Interviewer: The surface the nanobody covers is a patch of mostly loops on a thiol-disulfide isomerase/thioredoxin from Burkholderiales. Here are the two chains, each numbered sequentially from its first residue.

Target: MPASEPLLIACLCAAWCGTCREYEPLFDSLRSEHPGARFAWVDIEDNDEVLGPIDVENFPTLLIARGDTPLFFGTVMPHLQTLARLVQSAVDGNLPGVREAGLEGMPARIRALPSDGL

Starting nanobody: QVQLQESGGGLVQAGDSLRLSCAASGRTDSIFPVGWFRQAPGKEREFVAGINLRSDRLHYADFVKGRFTISRDNVKNTVYLQMNSLKPEDTAVYYCAAGDKFSLRWKVEKFDYWGQGTQVTVSS

Predicted structure:
Amino acid sequence: MPASEPLLIACLCAAWCGTCREYEPLFDSLRSEHPGARFAWVDIEDNDEVLGPIDVENFPTLLIARGDTPLFFGTVMPHLQTLARLVQSAVDGNLPGVREAGLEGMPARIRALPSDGL
Amino acid sequence: QVQLQESGGGLVQAGDSLRLSCAASGRTDSIFPVGWFRQAPGKEREFVAGINLRSDRLHYADFVKGRFTISRDNVKNTVYLQMNSLKPEDTAVYYCAAGDKFSLRWKVEKFDYWGQGTQVTVSS
Repeated sequence: MPASEPLLIACLCAAWCGTCREYEPLFDSLRSEHPGARFAWVDIEDNDEVLGPIDVENFPTLLIARGDTPLFFGTVMPHLQTLARLVQSAVDGNLPGVREAGLEGMPARIRALPSDGL
Repeated sequence: QVQLQESGGGLVQAGDSLRLSCAASGRTDSIFPVGWFRQAPGKEREFVAGINLRSDRLHYADFVKGRFTISRDNVKNTVYLQMNSLKPEDTAVYYCAAGDKFSLRWKVEKFDYWGQGTQVTVSS
């Protein structure tokens, strides 16, 4: 059974980055297919407080979390299929989790951001 | 490939203002974080203020507390640091730095191009 805690799918990006601008519509296209998950587009230059000790230098960077537990964190190729497979694996409970230090609290800080119009 | 030249330093009294300039020449179309750093004797180089030339967002170290303002003139390929309400602890060599990699943390090692520095001395 899928876990009862809510999923967060967050993309950490920057407005000046052309790859980010191209990726955003692909990211948005999956929202309607996964209504139980929170999809968040985060401009990290405007919202650097969400990063804590983490420094993100490459875009797009994806965070997937269930509740407050990170399941995936990393730079990804800006392809719809890559995102779709990762999100489906998270929904299915098939992501093994993340060992990277410094991710504590990042999901909660992202969830605390004001919702955009998505 | 990119040359940076600072100017505008000098000897002033506490409370005075100075405006530093950083003129860029060469292949400037790829640079986009530009920052001011300073180094006092016996201390490590520290971030003062920066601008992301692609987003126009401005960044300041906490000790600035609104006393300094960074700005740009794209026609002249020049970045400025307006320093107001100067204090003796602002005495340092001020360096302009530029890079082609984004960094929210404004770390010295992220910058590939550096000017030679301009001395600012603030007497009490």

What does that patch offer?

Designer: An exposed aromatic, Trp16, and greasy spots at Ile44, Leu51 and Phe59, set among acids: Glu45, Asp46, Asp48, Asp55 and Glu57. The nanobody reaches it with all three CDR loops. The structures and outcomes we discuss are computed, not measured: each change is judged on a modelled complex and how its interface rates.

Interviewer: The first step has two mutations, F32K in CDR1 and R105K in CDR3. What were the old residues doing?

Designer: Phe32 packs on the target's Trp16. Arg105 hydrogen-bonds through its side chain to the backbone of Gly52 and Ile54, and lies against Asp55. The pair is predicted to stabilize the complex, so it becomes the running best. Lys32 still packs on Trp16, while Lys105 keeps the Gly52 bond, loses Ile54 and touches Pro53 and Asp55. Nearby, the binder's Ser103 and the backbone of Leu104 now hydrogen-bond to Asp55. Perhaps Lys32 helps because its chain can lie on the ring while its charge suits an acidic surface, but the two mutations aren't separated.

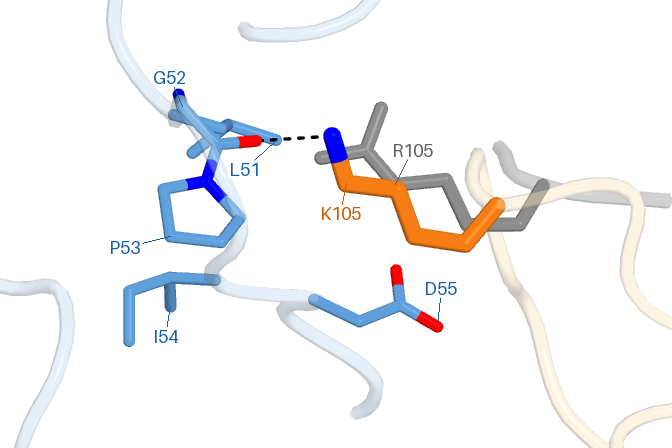
R105K, with the old side chain in gray, the new one in orange and target residues in blue, including Gly52, Pro53 and Asp55. These views use one predicted model apiece and draw its polar contacts as dashes; the text follows the consensus of the predictions, so the two can differ.

Interviewer: Next come three in CDR3: F102Y, L104N and K110H.

Designer: Phe102 packs on Trp16, Ile44, Glu45 and Phe59. Leu104 sits on Ile44 and Glu45, its backbone bonded to Asp55, and Lys110 forms salt bridges with Asp55 and Glu57. Together the changes are computed to be strongly unfavorable, and the running best stays. The model can't place the complex reliably, so there are no new contacts to read. One likely factor is polar asparagine replacing a greasy leucine.

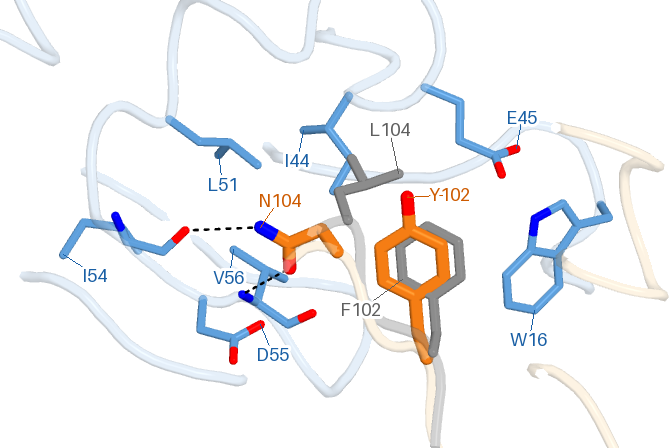
F102Y and L104N, drawn with target residues including Trp16, Ile44, Glu45 and Asp55.

Interviewer: Then I31L, R54M and G99A?

Designer: Only Arg54, in CDR2, has a steady target contact: it packs on Trp16. The predicted effect is positive, and all three mutations are carried forward. Met54 also packs on Trp16, and the other two positions still touch nothing steadily. An uncharged, greasy side chain may suit the tryptophan better, though the neighbors could be contributing.

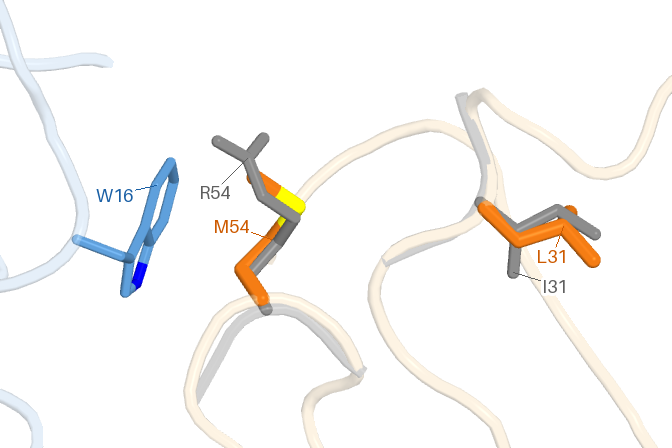
R54M and I31L, near the target's Trp16.

Interviewer: And V34M, N52Q and D100E?

Designer: Asn52, in CDR2, hydrogen-bonds to Glu45; Val34 and Asp100 make no steady contact. This step, too, is predicted to stabilize the complex, and it becomes the running best. Yet Gln52 only grazes Glu45, and Leu104 no longer packs there. The contacts don't explain the gain.

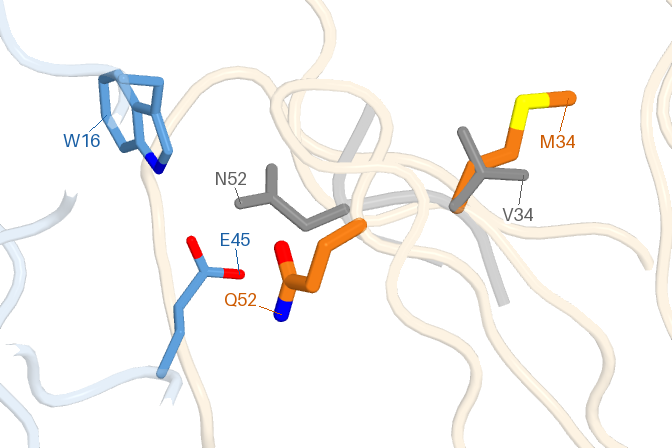
N52Q and V34M, with the target's Trp16 and Glu45.

Interviewer: The next step combines R57K, F102P and K105M. What is at stake?

Designer: Arg57, in CDR2, hydrogen-bonds to the backbone of Glu45, packs on that residue and forms a salt bridge with Asp46. Phe102 covers Trp16, Glu45 and Phe59, and Lys105 holds the Gly52 backbone and touches Asp55. The predicted effect is strongly negative, so the running best is unchanged. No trustworthy placement emerges. Lysine keeps the charge at 57, so the likelier suspects are the lost aromatic ring at 102 and the lost charge at 105.

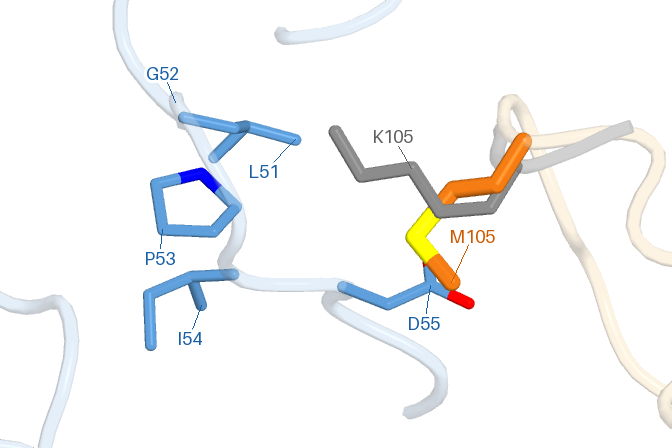
K105M, laid onto the earlier design's pose, beside the target's Gly52 and Asp55.

Interviewer: What about R57N, L104P and K105E?

Designer: Arg57 and Lys105 have the roles just described; Leu104 packs on Ile44 and bonds to Asp55 through its backbone. The trio is predicted to destabilize the complex badly and is dropped. Again the pose is too uncertain to read. Glutamate at 105 would put a negative charge near Asp55, which probably repels it.

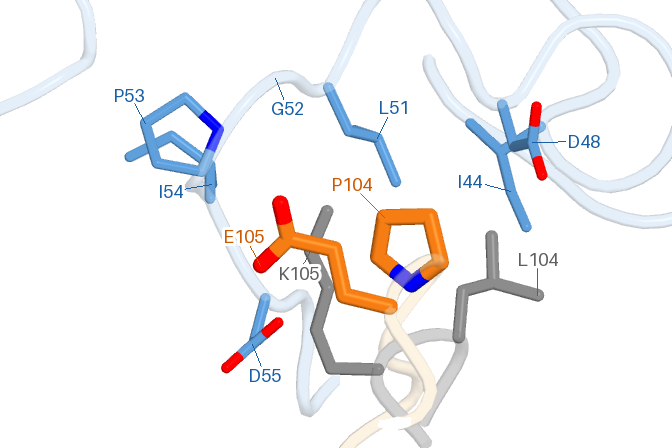
L104P and K105E, with target residues including Ile44, Gly52 and Asp55.

Interviewer: Now M54R, K105R and K110N.

Designer: Met54 packs on Trp16, Lys105 holds Gly52 and touches Asp55, and Lys110 pairs with Asp55 and Glu57. This is computed to be highly unfavorable, and the running best stands. Arg54 now forms a salt bridge with Asp48, Arg105 shifts onto Trp16, and Asn110 has no steady contact. Asparagine carries no charge, so it can't replace the lysine's salt bridges.

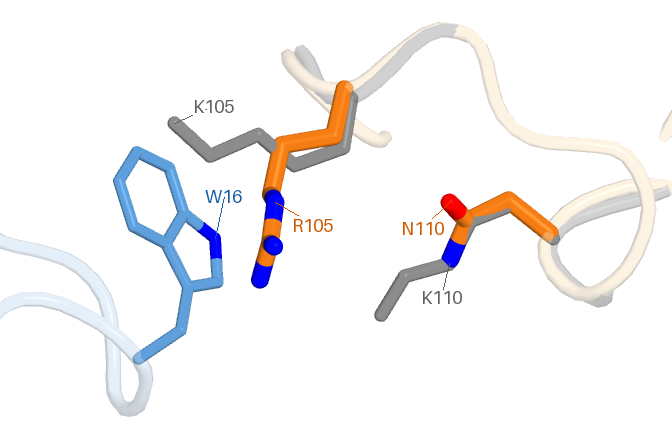
K105R and K110N, with the old binder laid onto the new pose, near the target's Trp16.

Interviewer: M54R comes up again, this time with S103R.

Designer: Met54 is on Trp16, and Ser103, in CDR3, hydrogen-bonds to Asp55. A large predicted loss of stability follows, so neither mutation is kept. Arg54 does pack on Trp16, and Arg103 gains a salt bridge with Glu57, but Lys110 loses both of its own. The new arginine may be competing with that lysine for the same acids.

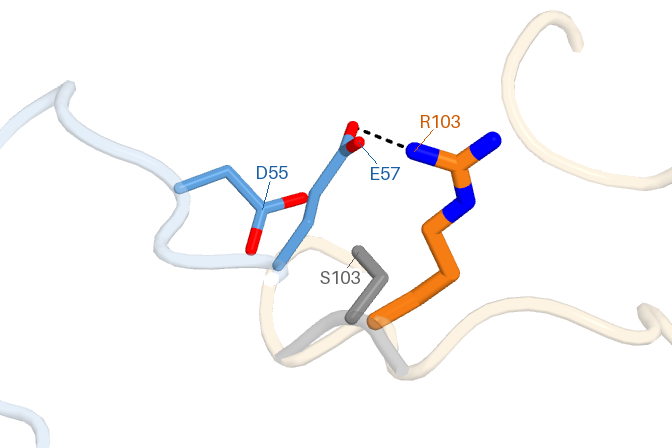
S103R, beside the target's Asp55 and Glu57.

Interviewer: And K101R, F102V and L104F?

Designer: Lys101 merely brushes Glu57. Phe102 covers Trp16, Glu45 and Phe59, and Leu104 sits on Ile44 with its backbone bonded to Asp55. The predicted effect is negative, though less severe than in the other rejected steps so far; the running best stays. Phe104 actually reaches more of the target, adding Glu45, Leu51 and Phe59 and keeping the backbone bond. Val102 trades Glu45 for Glu57, and Arg101 touches nothing steadily. The smaller, non-aromatic valine may cost more than the larger Phe104 returns.

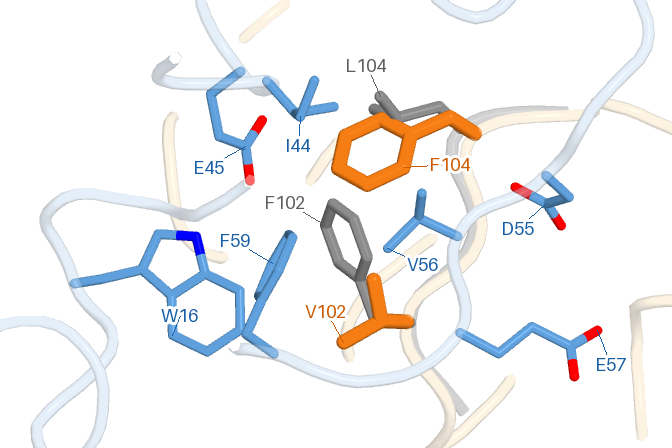
L104F and F102V, among target residues including Trp16, Ile44, Glu45 and Phe59.

Interviewer: F102V returns with L104S and K105Y. What then?

Designer: The old residues are Phe102 on the Trp16 and Phe59 side, Leu104 on Ile44, and Lys105 at Gly52 and Asp55. The combination is predicted to destabilize the complex severely, and it isn't carried forward. The modelled placement can't be trusted. Small, polar serine is a poor stand-in for leucine on a greasy spot, and tyrosine lacks lysine's charge.

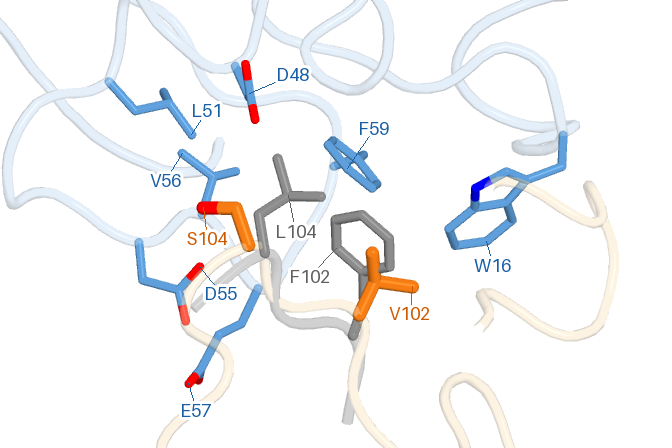
F102V and L104S, laid onto the earlier design's pose, near target residues including Trp16, Asp55 and Phe59.

Interviewer: Next, S55G, R57A and L104I.

Designer: Ser55, in CDR2, hydrogen-bonds to Glu45; Arg57 grips Glu45 and Asp46; Leu104 is on Ile44. The outcome is computed to be strongly unfavorable, leaving the running best in place. Ile104 keeps Ile44 and the backbone bond and adds Phe59, but Gly55 touches nothing steadily and Ala57 rests on Trp16. Neither glycine nor alanine has a polar or charged side chain to offer those acids, a likely part of the loss.

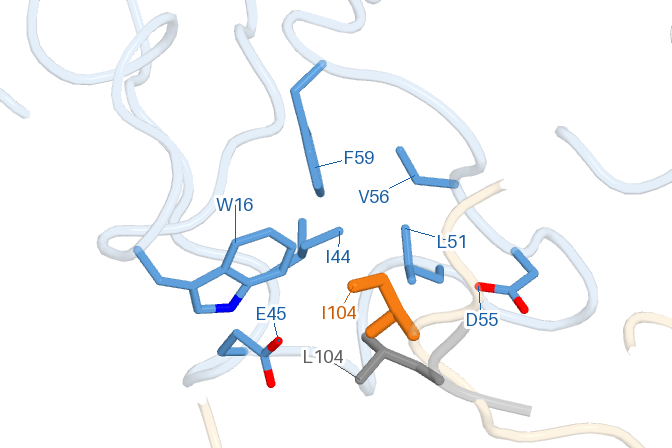
L104I, with target residues including Ile44, Asp55 and Phe59.

Interviewer: And K32F, Q52P and M54R?

Designer: Lys32 and Met54 both pack on Trp16, while Gln52 grazes Glu45. The predicted effect is heavily negative, so all three are set aside. Phe32 finds no steady contact, Arg54 just skims Trp16, and Pro52 grazes Glu45 as before. Ser55 also loses its bond to Glu45. Cover over the tryptophan has thinned, which may be much of the problem.

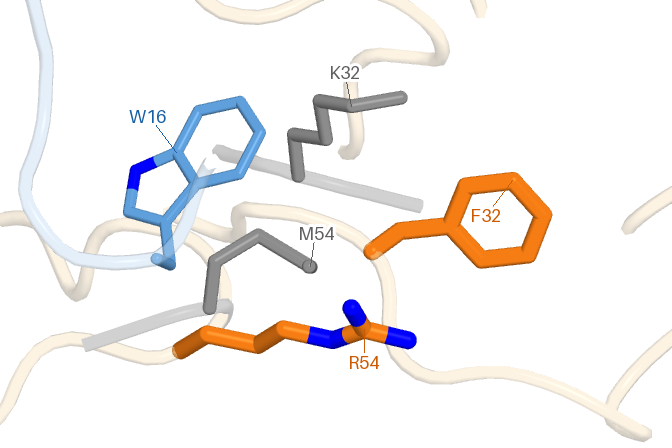
M54R and K32F, at the target's Trp16.

Interviewer: S55H, K101R and F102Q?

Designer: Ser55 bonds to Glu45, Lys101 brushes Glu57, and Phe102 covers Trp16, Glu45 and Phe59. Together they are predicted to destabilize the complex strongly, and the running best holds. No dependable pose results. Glutamine is polar and has no ring, so it probably suits the aromatic pocket poorly.

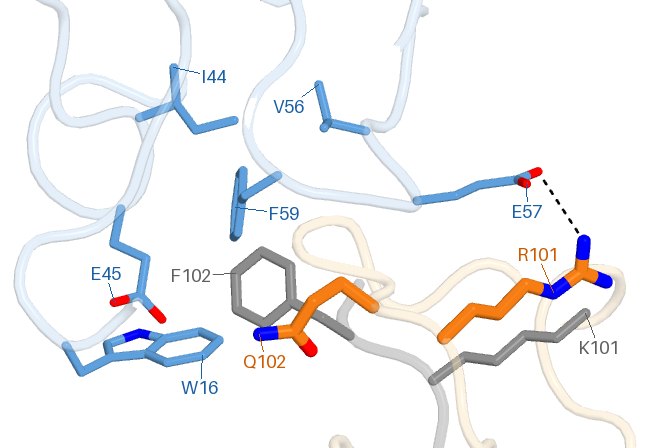
F102Q and K101R, with target residues including Trp16, Glu45, Glu57 and Phe59.

Interviewer: Then Q52Y, K105H and K110N.

Designer: Gln52 grazes Glu45, Lys105 holds Gly52 and touches Asp55, and Lys110 pairs with Asp55 and Glu57. This is computed to be very unfavorable and goes no further. The model gives no reliable arrangement. Less positive charge facing Asp55 and Glu57 is a plausible reason.

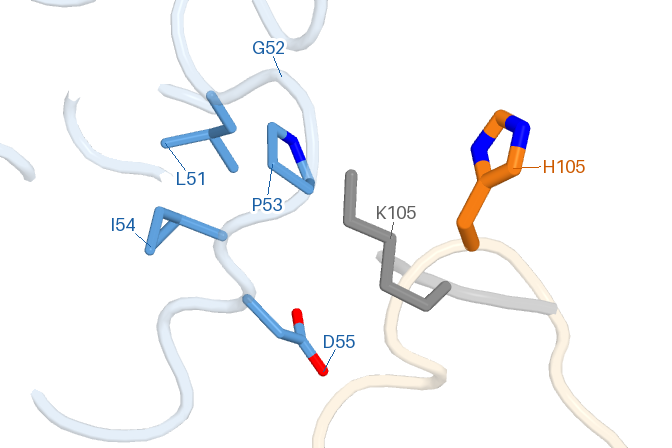
K105H, laid onto the earlier design's pose, beside the target's Gly52 and Asp55.

Interviewer: How about two serines, S55F and S103L?

Designer: Ser55 hydrogen-bonds to Glu45 and Ser103 to Asp55. The predicted effect is strongly negative, and the running best is untouched. Once more the pose is unclear. Both replacements swap a small polar group for a greasy one facing an acid, a likely mismatch.

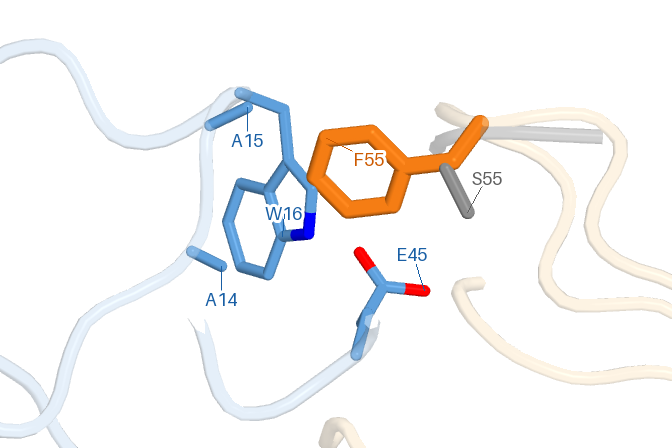
S55F, laid onto the earlier design's pose, near the target's Trp16 and Glu45.

Interviewer: And K32W with M54L?

Designer: Both old residues pack on Trp16. The pair is predicted to destabilize the complex greatly, so it is rejected. Yet Trp32 and Leu54 both still pack on Trp16, so the contacts don't explain the drop.

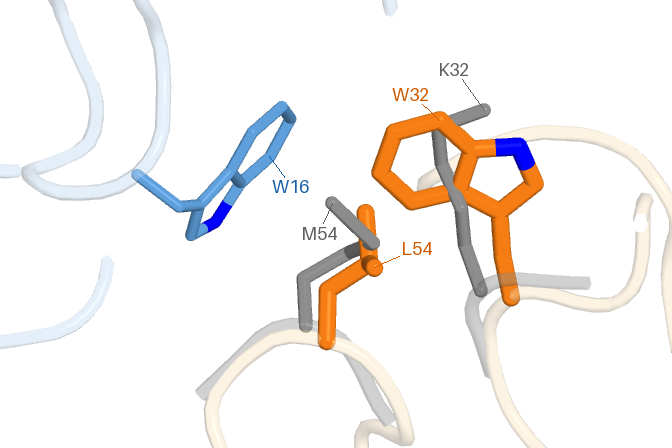
K32W and M54L, at the target's Trp16.

Interviewer: Which design comes out best overall?

Designer: The one that took in V34M, N52Q and D100E, on top of F32K, R105K, I31L, R54M and G99A. It is predicted to be far more stable in complex than the start, with a confidently modelled interface.

Final nanobody: QVQLQESGGGLVQAGDSLRLSCAASGRTDSLKPMGWFRQAPGKEREFVAGIQLMSDRLHYADFVKGRFTISRDNVKNTVYLQMNSLKPEDTAVYYCAAAEKFSLKWKVEKFDYWGQGTQVTVSS

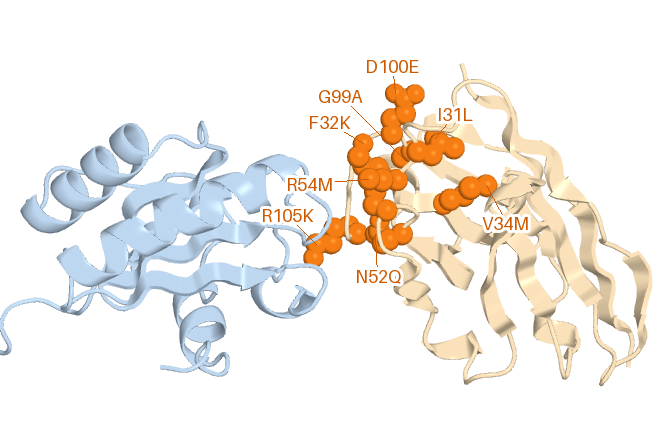
The whole final complex, target in pale blue and binder in pale orange, with side chains that differ from the start as orange spheres.

Interviewer: So what does this target want from a binder?

Designer: The predictions favor Lys32 and Met54 over Trp16, with an aromatic Phe102 reaching from there to Phe59. They favor greasy Leu104 on Ile44, small polar Ser55 and Ser103 facing Glu45 and Asp55, and positive charge at 57, 105 and 110 to meet Glu45, Asp46, Asp55 and Glu57. What to avoid, on the same evidence, is polar residues or proline at 104, a lost ring at 102, and lost or reversed charge at the basic positions. Extra contact isn't enough: Phe104 gained plenty in a step that still fell short. Keep some doubt, though. Every step combined mutations, so no single position is proven decisive, and whether any of these designs really binds is unknown.